Notebook on an antibody Fv against a quinol monooxygenase

The target is a quinol monooxygenase from the Terrabacteria group; the chain used here may be one domain of the protein. The binder is an antibody Fv, with heavy chain HC and light chain LC. Residues are numbered sequentially along each chain as shown, so the numbers do not follow an antibody numbering scheme.

Target sequence: MNDTKNPYVTVLWEARAKAGREAEMKAFMTAAVTPSRNDLGNIDYEAHEVEGQPGTFIIYERWENRDALDRHLSAPGCRNWCLSS

Starting Fv, HC then LC: VH: EVQLQESGPSLVKPSQTLSLTCSVTGDTNPNSHYSWIRKFPGNKLEYMGYISGSGRTRYHPSLKSRISITRDTSKNQYYLQLNSVTTEDTATYYCARNYLDYWGQGTSVTVSS VL: DIVLTQSPATLSVTPGDSVSLSCRASQSILQYLHWYQQKSHESPRLLIKYADELESGIPSRFSGSGSGTDFTLSINSVETEDFGMYFCQQYFQRPLTFGGGTKLEIK

Here is the predicted structure of the unmutated complex.
């Protein structure tokens, strides 16, 4: 019943906006949460702005497996942001 | 090539349980998700839910109390169980993979007295 | 739930015409929209992922565009095999929802 053969993948990372782009980073992170939670294999996706550091976010994710995470990282939302930053 | 085939009864009485099977060939990725979708008379499509490669399930909220999706990985088969059916459950039922890139042929189910 | 409204409901054309099918979302879904074709007595076939990414094996006369709330499927020079139903589907948030469809039929 509790025998998980494929352990979950946990990701914890920090995103920091460049000076003057804090509002842009917040808009991006806010928009990314819902579709990331809907990606196949997502278990958790949370983005938290760090108190006292506007534009700095801590992102906590869990994915069913590496394939799910890799697919998420290659999706247009993530790919477009990476190219623009 | 991935192929999906739905099978099961074409007629089910109200209050009974609808049970369908999706048989899958050609998929070598153990992490694939399999979903059930239905098309009502009048061409309205409804996404019912999925089972992940690890066996986790997610269901449409309106069906959550009556739906069960399960699998037998040794047979590459995925199962839909829908309890307490009514005539409103009359539809063509499909299984599909992942982001719905491969669909089965569909199986027509009528719920009638 | 996110409602997808497809228009027109029916589009009558002659082979060789170029056409555009509309899908409008009740809220922004960014680029998380897919397009499917379903011919009579067949299962749906994925045409376009993420609004504009053509699925492998789909003829290049099909293209998709749009983001946010307004999306378009375009068919350049319709062929006789293209007649049938076209559905959009959002995968931005649960529950996943489909549009009501556009029937492309021969004039």
């Amino acid at each position: 019943m509790n025998d998980t053969k494929n352990p979950y993948v946990t990701v914890l990372w920090e995103a920091r906006a460049k000076a003057g782009r804090e509002a842009e980073m917040k808009a991006f992170m806010t928009a990314a949460v819902t579709p990331s939670r809907n990606d196949l294999g997502n278990i958790d996706y949370e983005a938290h702005e760090v108190e006292g550091q506007p534009g700095t976010f801590i992102i906590y994710e869990r994915w069913e497996n590496r394939d799910a995470l890799d697919r998420h990282l290659s999706a247009p939302g993530c790919r477009n942001w990476c190219l623009s930053s | 090539e991935v192929q999906l085939q739905e099978s099961g009864p074409s007629l089910v009485k109200p209050s009974q349980t609808l049970s369908l099977t999706c048989s899958v060939t050609g998929d070598t990725n153990p992490n694939s998700h399999y979903s059930w979708i239905r098309k009502f008379p009048g061409n309205k499509l409804e996404y019912m839910g999925y089972i992940s490669g690890s066996g986790r399930t997610r269901y449409h909220p309106s069906l959550k109390s009556r739906i069960s999706i399960t699998r037998d990985t040794s047979k590459n088969q995925y199962y839909l169980q829908l309890n307490s059916v009514t005539t409103e459950d009359t539809a063509t039922y499909y299984c599909a993979r992942n982001y719905l890139d491969y669909w089965g042929q569909g199986t027509s189910v009528t719920v009638s007295s | 739930d996110i409602v997808l409204t497809q228009s027109p409901a029916t589009l009558s054309v002659t082979p060789g015409d170029s056409v555009s099918l509309s899908c409008r979302a009740s809220q922004s879904i960014l680029q998380y929209l897919h397009w499917y074709q379903q011919k009579s007595h067949e299962s749906p076939r994925l045409l376009i992922k993420y609004a504009d990414e053509l699925e492998s094996g789909i003829p290049s006369r099909f293209s998709g565009s749009g983001s946010g709330t307004d999306f378009t499927l375009s068919i350049n020079s319709v062929e006789t095999e293209d007649f049938g139903m076209y559905f959009c589907q959002q995968y931005f948030q649960r529950p996943l929802t489909f549009g009501g469809g556009t029937k492309l039929e021969i004039k």

The site on the target combines helical residues (A31, A32, T34, P35, R37, N38, D67, R71, H72, S74) with loop residues (D39, L40, G41, E64, N65, A75, P76). It offers small and greasy surface around A31, P35 and L40, acidic groups at E64 and D67, and a basic group at R71. In the starting model, HC covers the L40, E64 and D67 side: N31 hydrogen-bonds to target N65 and D67, R56 forms a salt bridge with E64, and Y99 packs on L40 and R71. LC covers the other side: L30 lies against A31, F92 against T34 and P35, Y50 against P76, and R94 bonds to N38 and to the backbone of R37. Both the structures and the judgments of binding below are computed, by scoring modelled interfaces, and none is a measurement. Each variant is built on the parent sequence, meaning the best design so far, and is compared with it.

The first variant carries HC N98Y in CDR-H3 and LC Y91Q in CDR-L3. It is strongly disfavored by the calculation, and the parent sequence stays as it is. In the parent, N98 only grazes target L40, while the backbone of Y91 hydrogen-bonds to N38. The variant gives no reliable model of the interface, so its new contacts cannot be read. A bulky ring at HC 98 may crowd the loop, but the pair does not show which substitution does the harm.

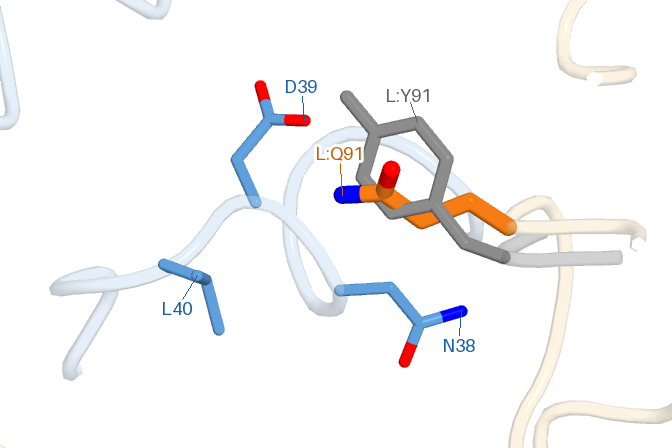
Close-up of LC Y91Q near target N38, D39 and L40, with the old side chain gray, the new one orange and the target residues blue. Only one of the repeated predictions is pictured each time, with dashes for its possible hydrogen bonds; the discussion ignores those that don't recur across predictions.

A variant with LC Y50T in CDR-L2 and LC F92M in CDR-L3 is also strongly disfavored, and the parent sequence is kept. Y50 packs on target P76 and F92 on T34 and P35, so both substitutions remove an aromatic ring from a contact with the target. Losing that flat surface is a plausible cause. The modelled placement is too uncertain to show what T50 and M92 do instead, or to divide the blame.

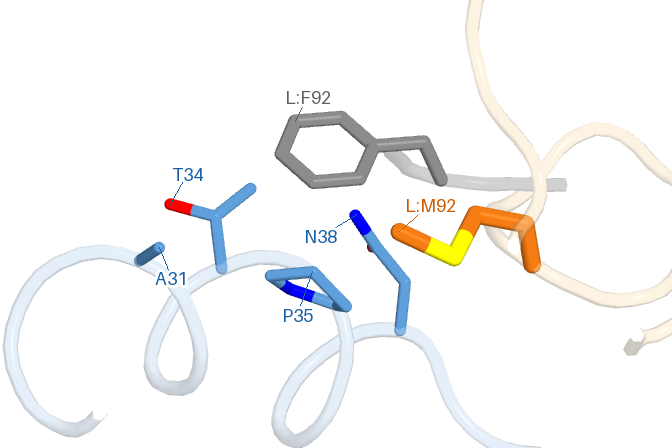
Close-up of LC F92M with target A31, T34, P35 and N38.

LC E53Y in CDR-L2 is combined with LC F92L. The modelled interface deteriorates badly, and the parent sequence is unchanged. E53 forms a salt bridge with target R79, which an uncharged tyrosine cannot replace. L92 is still greasy but lacks the ring that lies on T34 and P35. Either loss could matter; without a dependable pose, neither can be singled out.

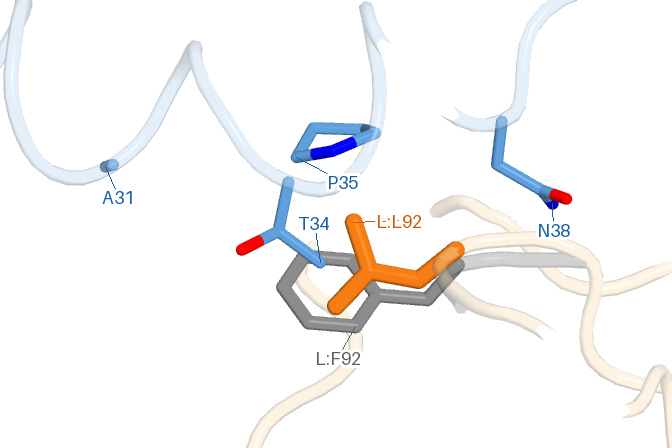
Close-up of LC F92L, laid onto the earlier design's pose, with target A31, T34, P35 and N38.

HC H33Y in CDR-H1 and LC Y91R in CDR-L3 come together in a variant that is favored by the calculation, and both become part of the parent sequence. H33 packs on target L40 and bonds to the backbone of G41. Y33 keeps both interactions, adds packing on G41, and gains a hydrogen bond to E64. R91 keeps the backbone hydrogen bond to N38 that Y91 made, with no new side-chain contact. The visible gain is therefore at HC 33, where a larger ring with a hydroxyl probably suits a greasy patch beside an acid, though the pair is not separated.

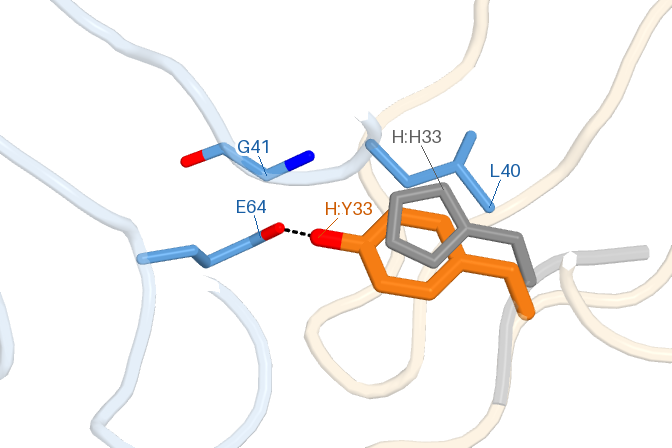
Close-up of HC H33Y with target L40, G41 and E64.

On that new parent, HC Y34W in CDR-H1 and HC N98D in CDR-H3 are introduced. The modelled interface improves, and both substitutions are carried forward. Residue 34 has no steady contact with the target either before or after. N98 packs on target R71, whereas D98 sits only loosely near L40 and R71. The contacts do not account for the gain. A negative charge near the positive R71 may help, but this remains an inference.

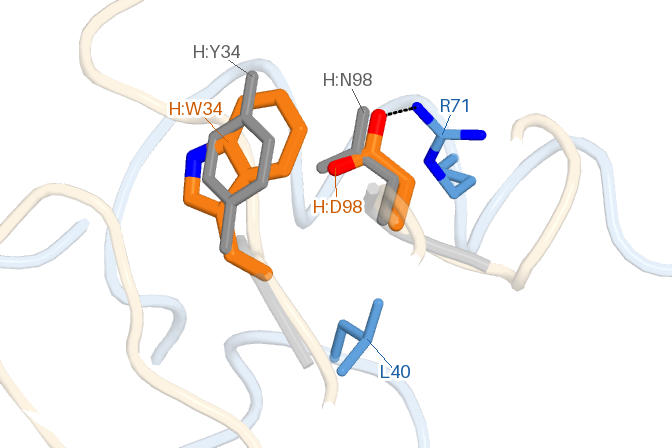
Close-up of HC N98D and HC Y34W with target L40 and R71.

HC Y33N and HC D98W are tried together. This variant is strongly disfavored, so Y33 and D98 remain. Y33 packs on L40 and G41 and bonds to E64; asparagine is polar but much smaller and has no ring to cover L40. W98 replaces an acid near R71 with a large neutral ring. Both changes look unfavorable on simple chemistry, but no trustworthy pose is produced to tell them apart.

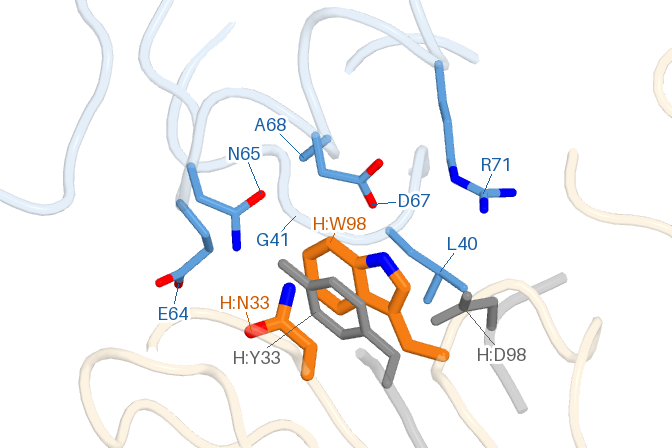
Close-up of HC Y33N and HC D98W with target L40, G41, E64, N65, D67, A68 and R71.

HC D98G and LC F92W make up another variant. The calculation finds it about level with the parent sequence, which is retained. G98 loses the loose approach to R71 and stays only near L40. W92 keeps the packing on T34 and P35 and extends it to A31, while LC L30 gives up its own contact with A31. HC Y33 also gains packing on E64. The larger ring seems to fit at LC 92, but a benefit there could be hiding a cost at HC 98, or the reverse.

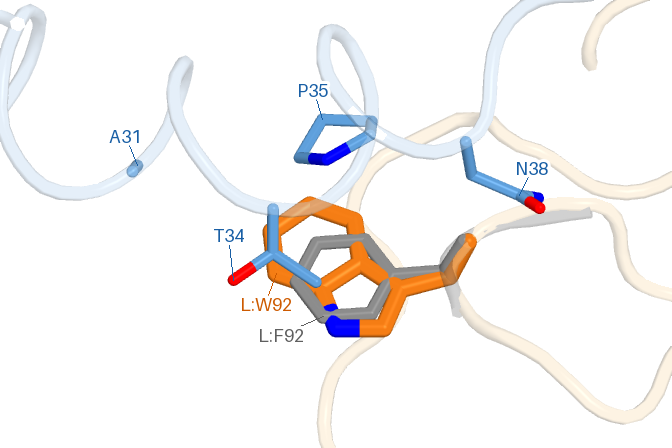
Close-up of LC F92W with target A31, T34, P35 and N38.

HC P30F in CDR-H1 and HC R56K in CDR-H2 are added next. The pair is favored by the calculation and enters the parent sequence. F30 touches the target no more than P30 did. K56 preserves the salt bridge with E64 but loses the packing R56 had on it. Elsewhere, the backbone of N31 now hydrogen-bonds to R71, D98 packs on R71, and Y99 packs on D39. In exchange, Y99 loses its bond to the backbone of L40, and LC E53 loses its salt bridge with R79. The improvement may come from the closer HC contacts around R71, but which substitution brings them about is unclear.

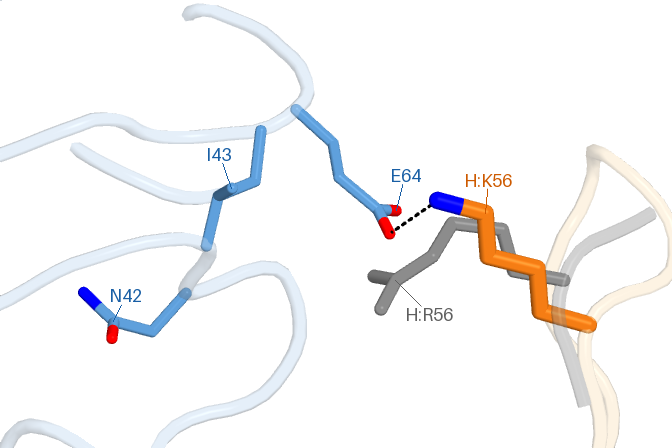
Close-up of HC R56K with target N42, I43 and E64.

LC L30Y and LC Y32G, both in CDR-L1, are then combined. The result is strongly disfavored, and the parent sequence stands. L30 now packs on target A31 and A32, and Y32 on P35 and A75. Glycine has no side chain to cover P35 and A75, while tyrosine at 30 is bulkier and more polar than the leucine it replaces. The loss at 32 is the simpler explanation, but the model is too uncertain to confirm it.

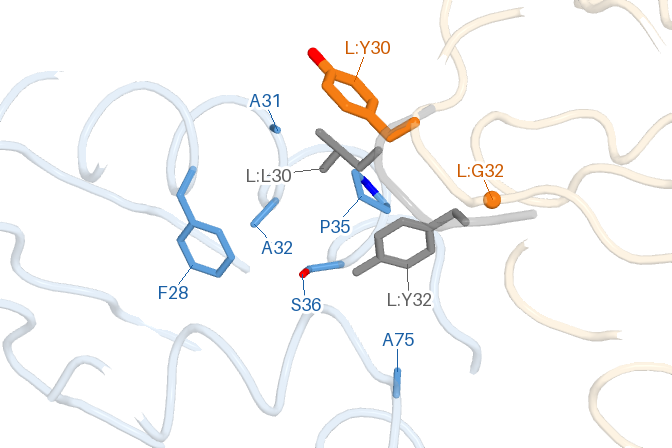
Close-up of LC L30Y and LC Y32G with target F28, A31, A32, P35, S36 and A75.

HC F30P and HC Y33H restore two starting residues in the improved background. The calculation sees no real change, and the parent sequence is kept. H33 packs only on L40, giving up G41, R71 and the hydrogen bond to E64. The N31 backbone bond to R71 also goes, while Y99 regains its bond to the backbone of L40. That exchange may offset part of the loss. Histidine at 33 is thus tolerated here, which tempers the case for tyrosine.

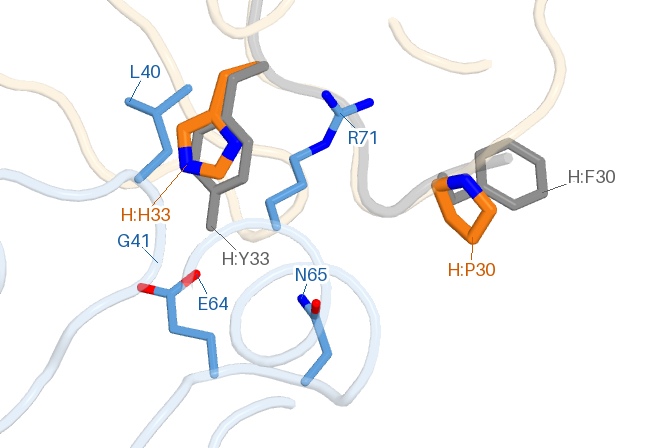
Close-up of HC Y33H and HC F30P with target L40, G41, E64, N65 and R71.

HC Y33R and LC L30D place a charge at each of two packing positions. The modelled interface deteriorates badly, and neither substitution is kept. Arginine at 33 could in principle attract E64, but it also brings a positive charge close to R71. Aspartate at LC 30 puts a charge where leucine lies against A31 and A32. Both are plausible problems, and with no settled pose they cannot be ranked.

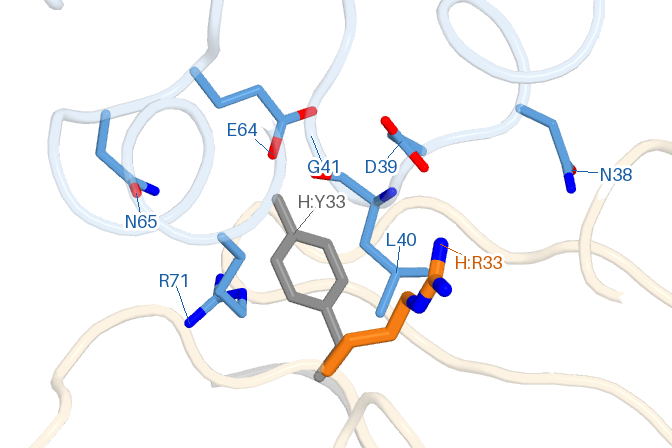
Close-up of HC Y33R, laid onto the earlier design's pose, with target N38, D39, L40, G41, E64, N65 and R71.

HC N29G in CDR-H1 is paired with LC F92A. The variant is strongly disfavored, and the parent sequence holds. This time the interface can be read. N29 loses its hydrogen bond to D67, since glycine has no side chain to make one. A92 no longer packs on T34 and P35, leaving only a backbone hydrogen bond to N38. Contacts also thin out nearby: HC Y33 leaves R71, LC L30 leaves A32 and LC Y32 leaves A75. Lost side-chain surface is the likely theme, with the two sites sharing the blame.

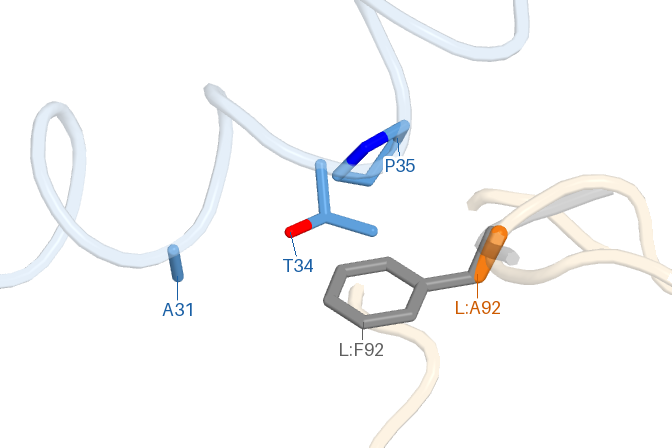
Close-up of LC F92A with target A31, T34 and P35.

HC Y33F and LC Q93D are tested together. The pair is disfavored by the calculation, plainly though not drastically, and is set aside. F33 still packs on L40 and G41 but loses R71 and, lacking a hydroxyl, the bond to E64. D93 packs on T34 and gains a hydrogen bond to N38, where Q93 came only loosely near both. Y99 bonds to the backbone of L40 but no longer packs on D39. The missing E64 bond may contribute, yet H33 lost it too without a clear penalty, so it cannot be the whole explanation.

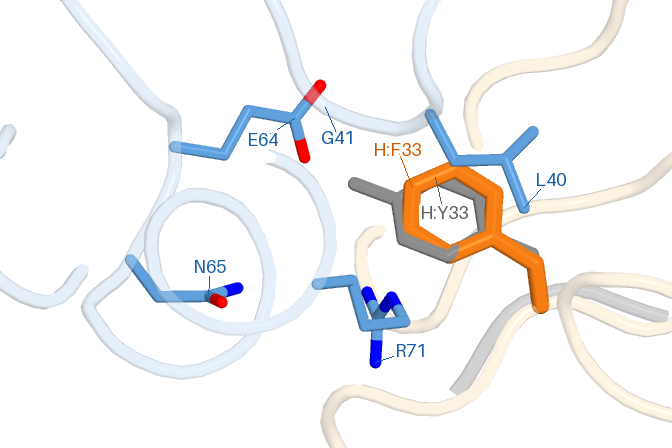
Close-up of HC Y33F with target L40, G41, E64, N65 and R71.

HC Y99F in CDR-H3 and LC F92Y are combined. The variant is strongly disfavored, and the parent sequence is unchanged. Y92 keeps its packing on T34 and P35 and adds a hydrogen bond to the backbone of A31. F99 keeps only L40, losing the hydrogen bond to D39 and the packing on D39 and R71. N31 and D98 lose their contacts with R71 as well. The readable losses lie on the HC side, so the missing hydroxyl at 99 is the more likely cause, though not an isolated one.

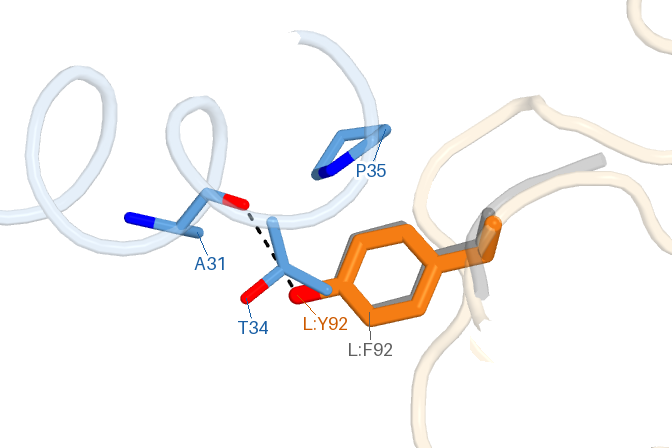
Close-up of LC F92Y with target A31, T34 and P35.

HC K56S and HC Y99P form a variant that is disfavored to a plain degree, so K56 and Y99 stay. S56 replaces the salt bridge to E64 with a hydrogen bond. P99 packs on L40 and R71 but loses both contacts with D39. N31, Y33 and D98 drop their contacts with R71, although D98 reaches L40 and LC E53 recovers its salt bridge with R79. Losing a charge at 56 and a polar ring at 99 plausibly weakens the predicted binding, in unknown proportion.

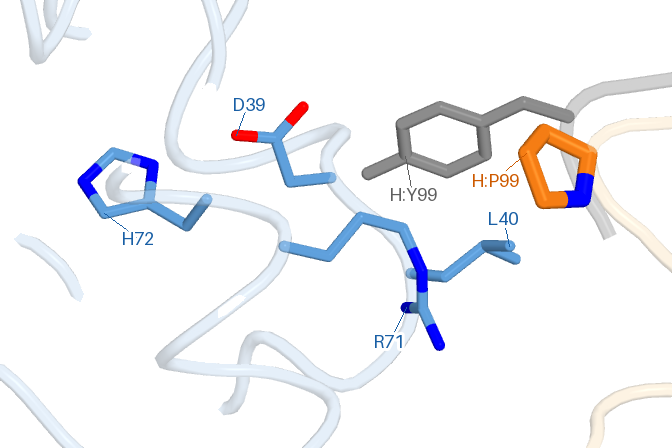
Close-up of HC Y99P with target D39, L40, R71 and H72.

The best design is therefore the parent sequence carrying HC P30F, H33Y, Y34W, R56K and N98D with LC Y91R. The calculation favors it strongly over the starting Fv.

Best Fv, HC then LC: VH: EVQLQESGPSLVKPSQTLSLTCSVTGDTNFNSYWSWIRKFPGNKLEYMGYISGSGKTRYHPSLKSRISITRDTSKNQYYLQLNSVTTEDTATYYCARDYLDYWGQGTSVTVSS VL: DIVLTQSPATLSVTPGDSVSLSCRASQSILQYLHWYQQKSHESPRLLIKYADELESGIPSRFSGSGSGTDFTLSINSVETEDFGMYFCQQRFQRPLTFGGGTKLEIK

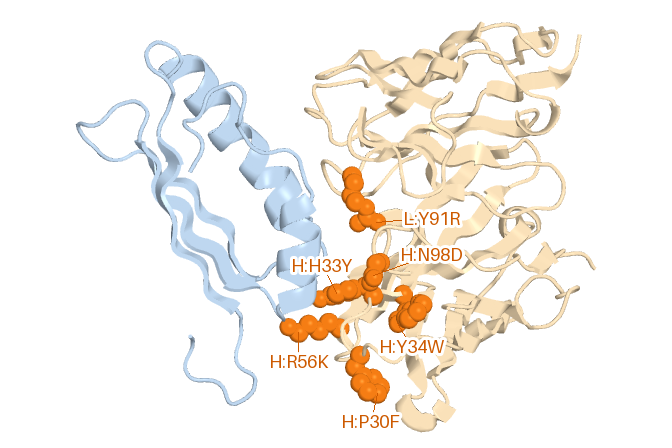
The whole complex, target pale blue and binder pale orange, with side chains that differ from the starting Fv as orange spheres.

What the predictions favor is an HC that answers the target's charges and an LC that covers its small, greasy surface. At HC 33, an aromatic ring over L40 is preferred; tyrosine also reaches E64, histidine is tolerated, and asparagine and arginine appear only in strongly disfavored pairs. HC 56 calls for a positive charge facing E64, and lysine serves. HC 99 favors tyrosine, which combines packing on L40 and R71 with a bond to D39. At HC 98, aspartate suits R71, glycine may be tolerated, and large aromatics are best avoided. N29 and N31 supply polar contacts to D67, though only N29 is tested, and only in a pair. On LC, position 92 wants a broad ring over T34 and P35: phenylalanine or tryptophan, with methionine, leucine and alanine faring badly in their pairs and tyrosine unresolved. L30 and Y32 are best left as they are, since their replacements fail together or alongside other changes. LC 91 accepts arginine while its backbone holds N38. The gains at HC 30 and 34 have no contact to explain them, and because every variant changes two residues, each of these preferences remains provisional.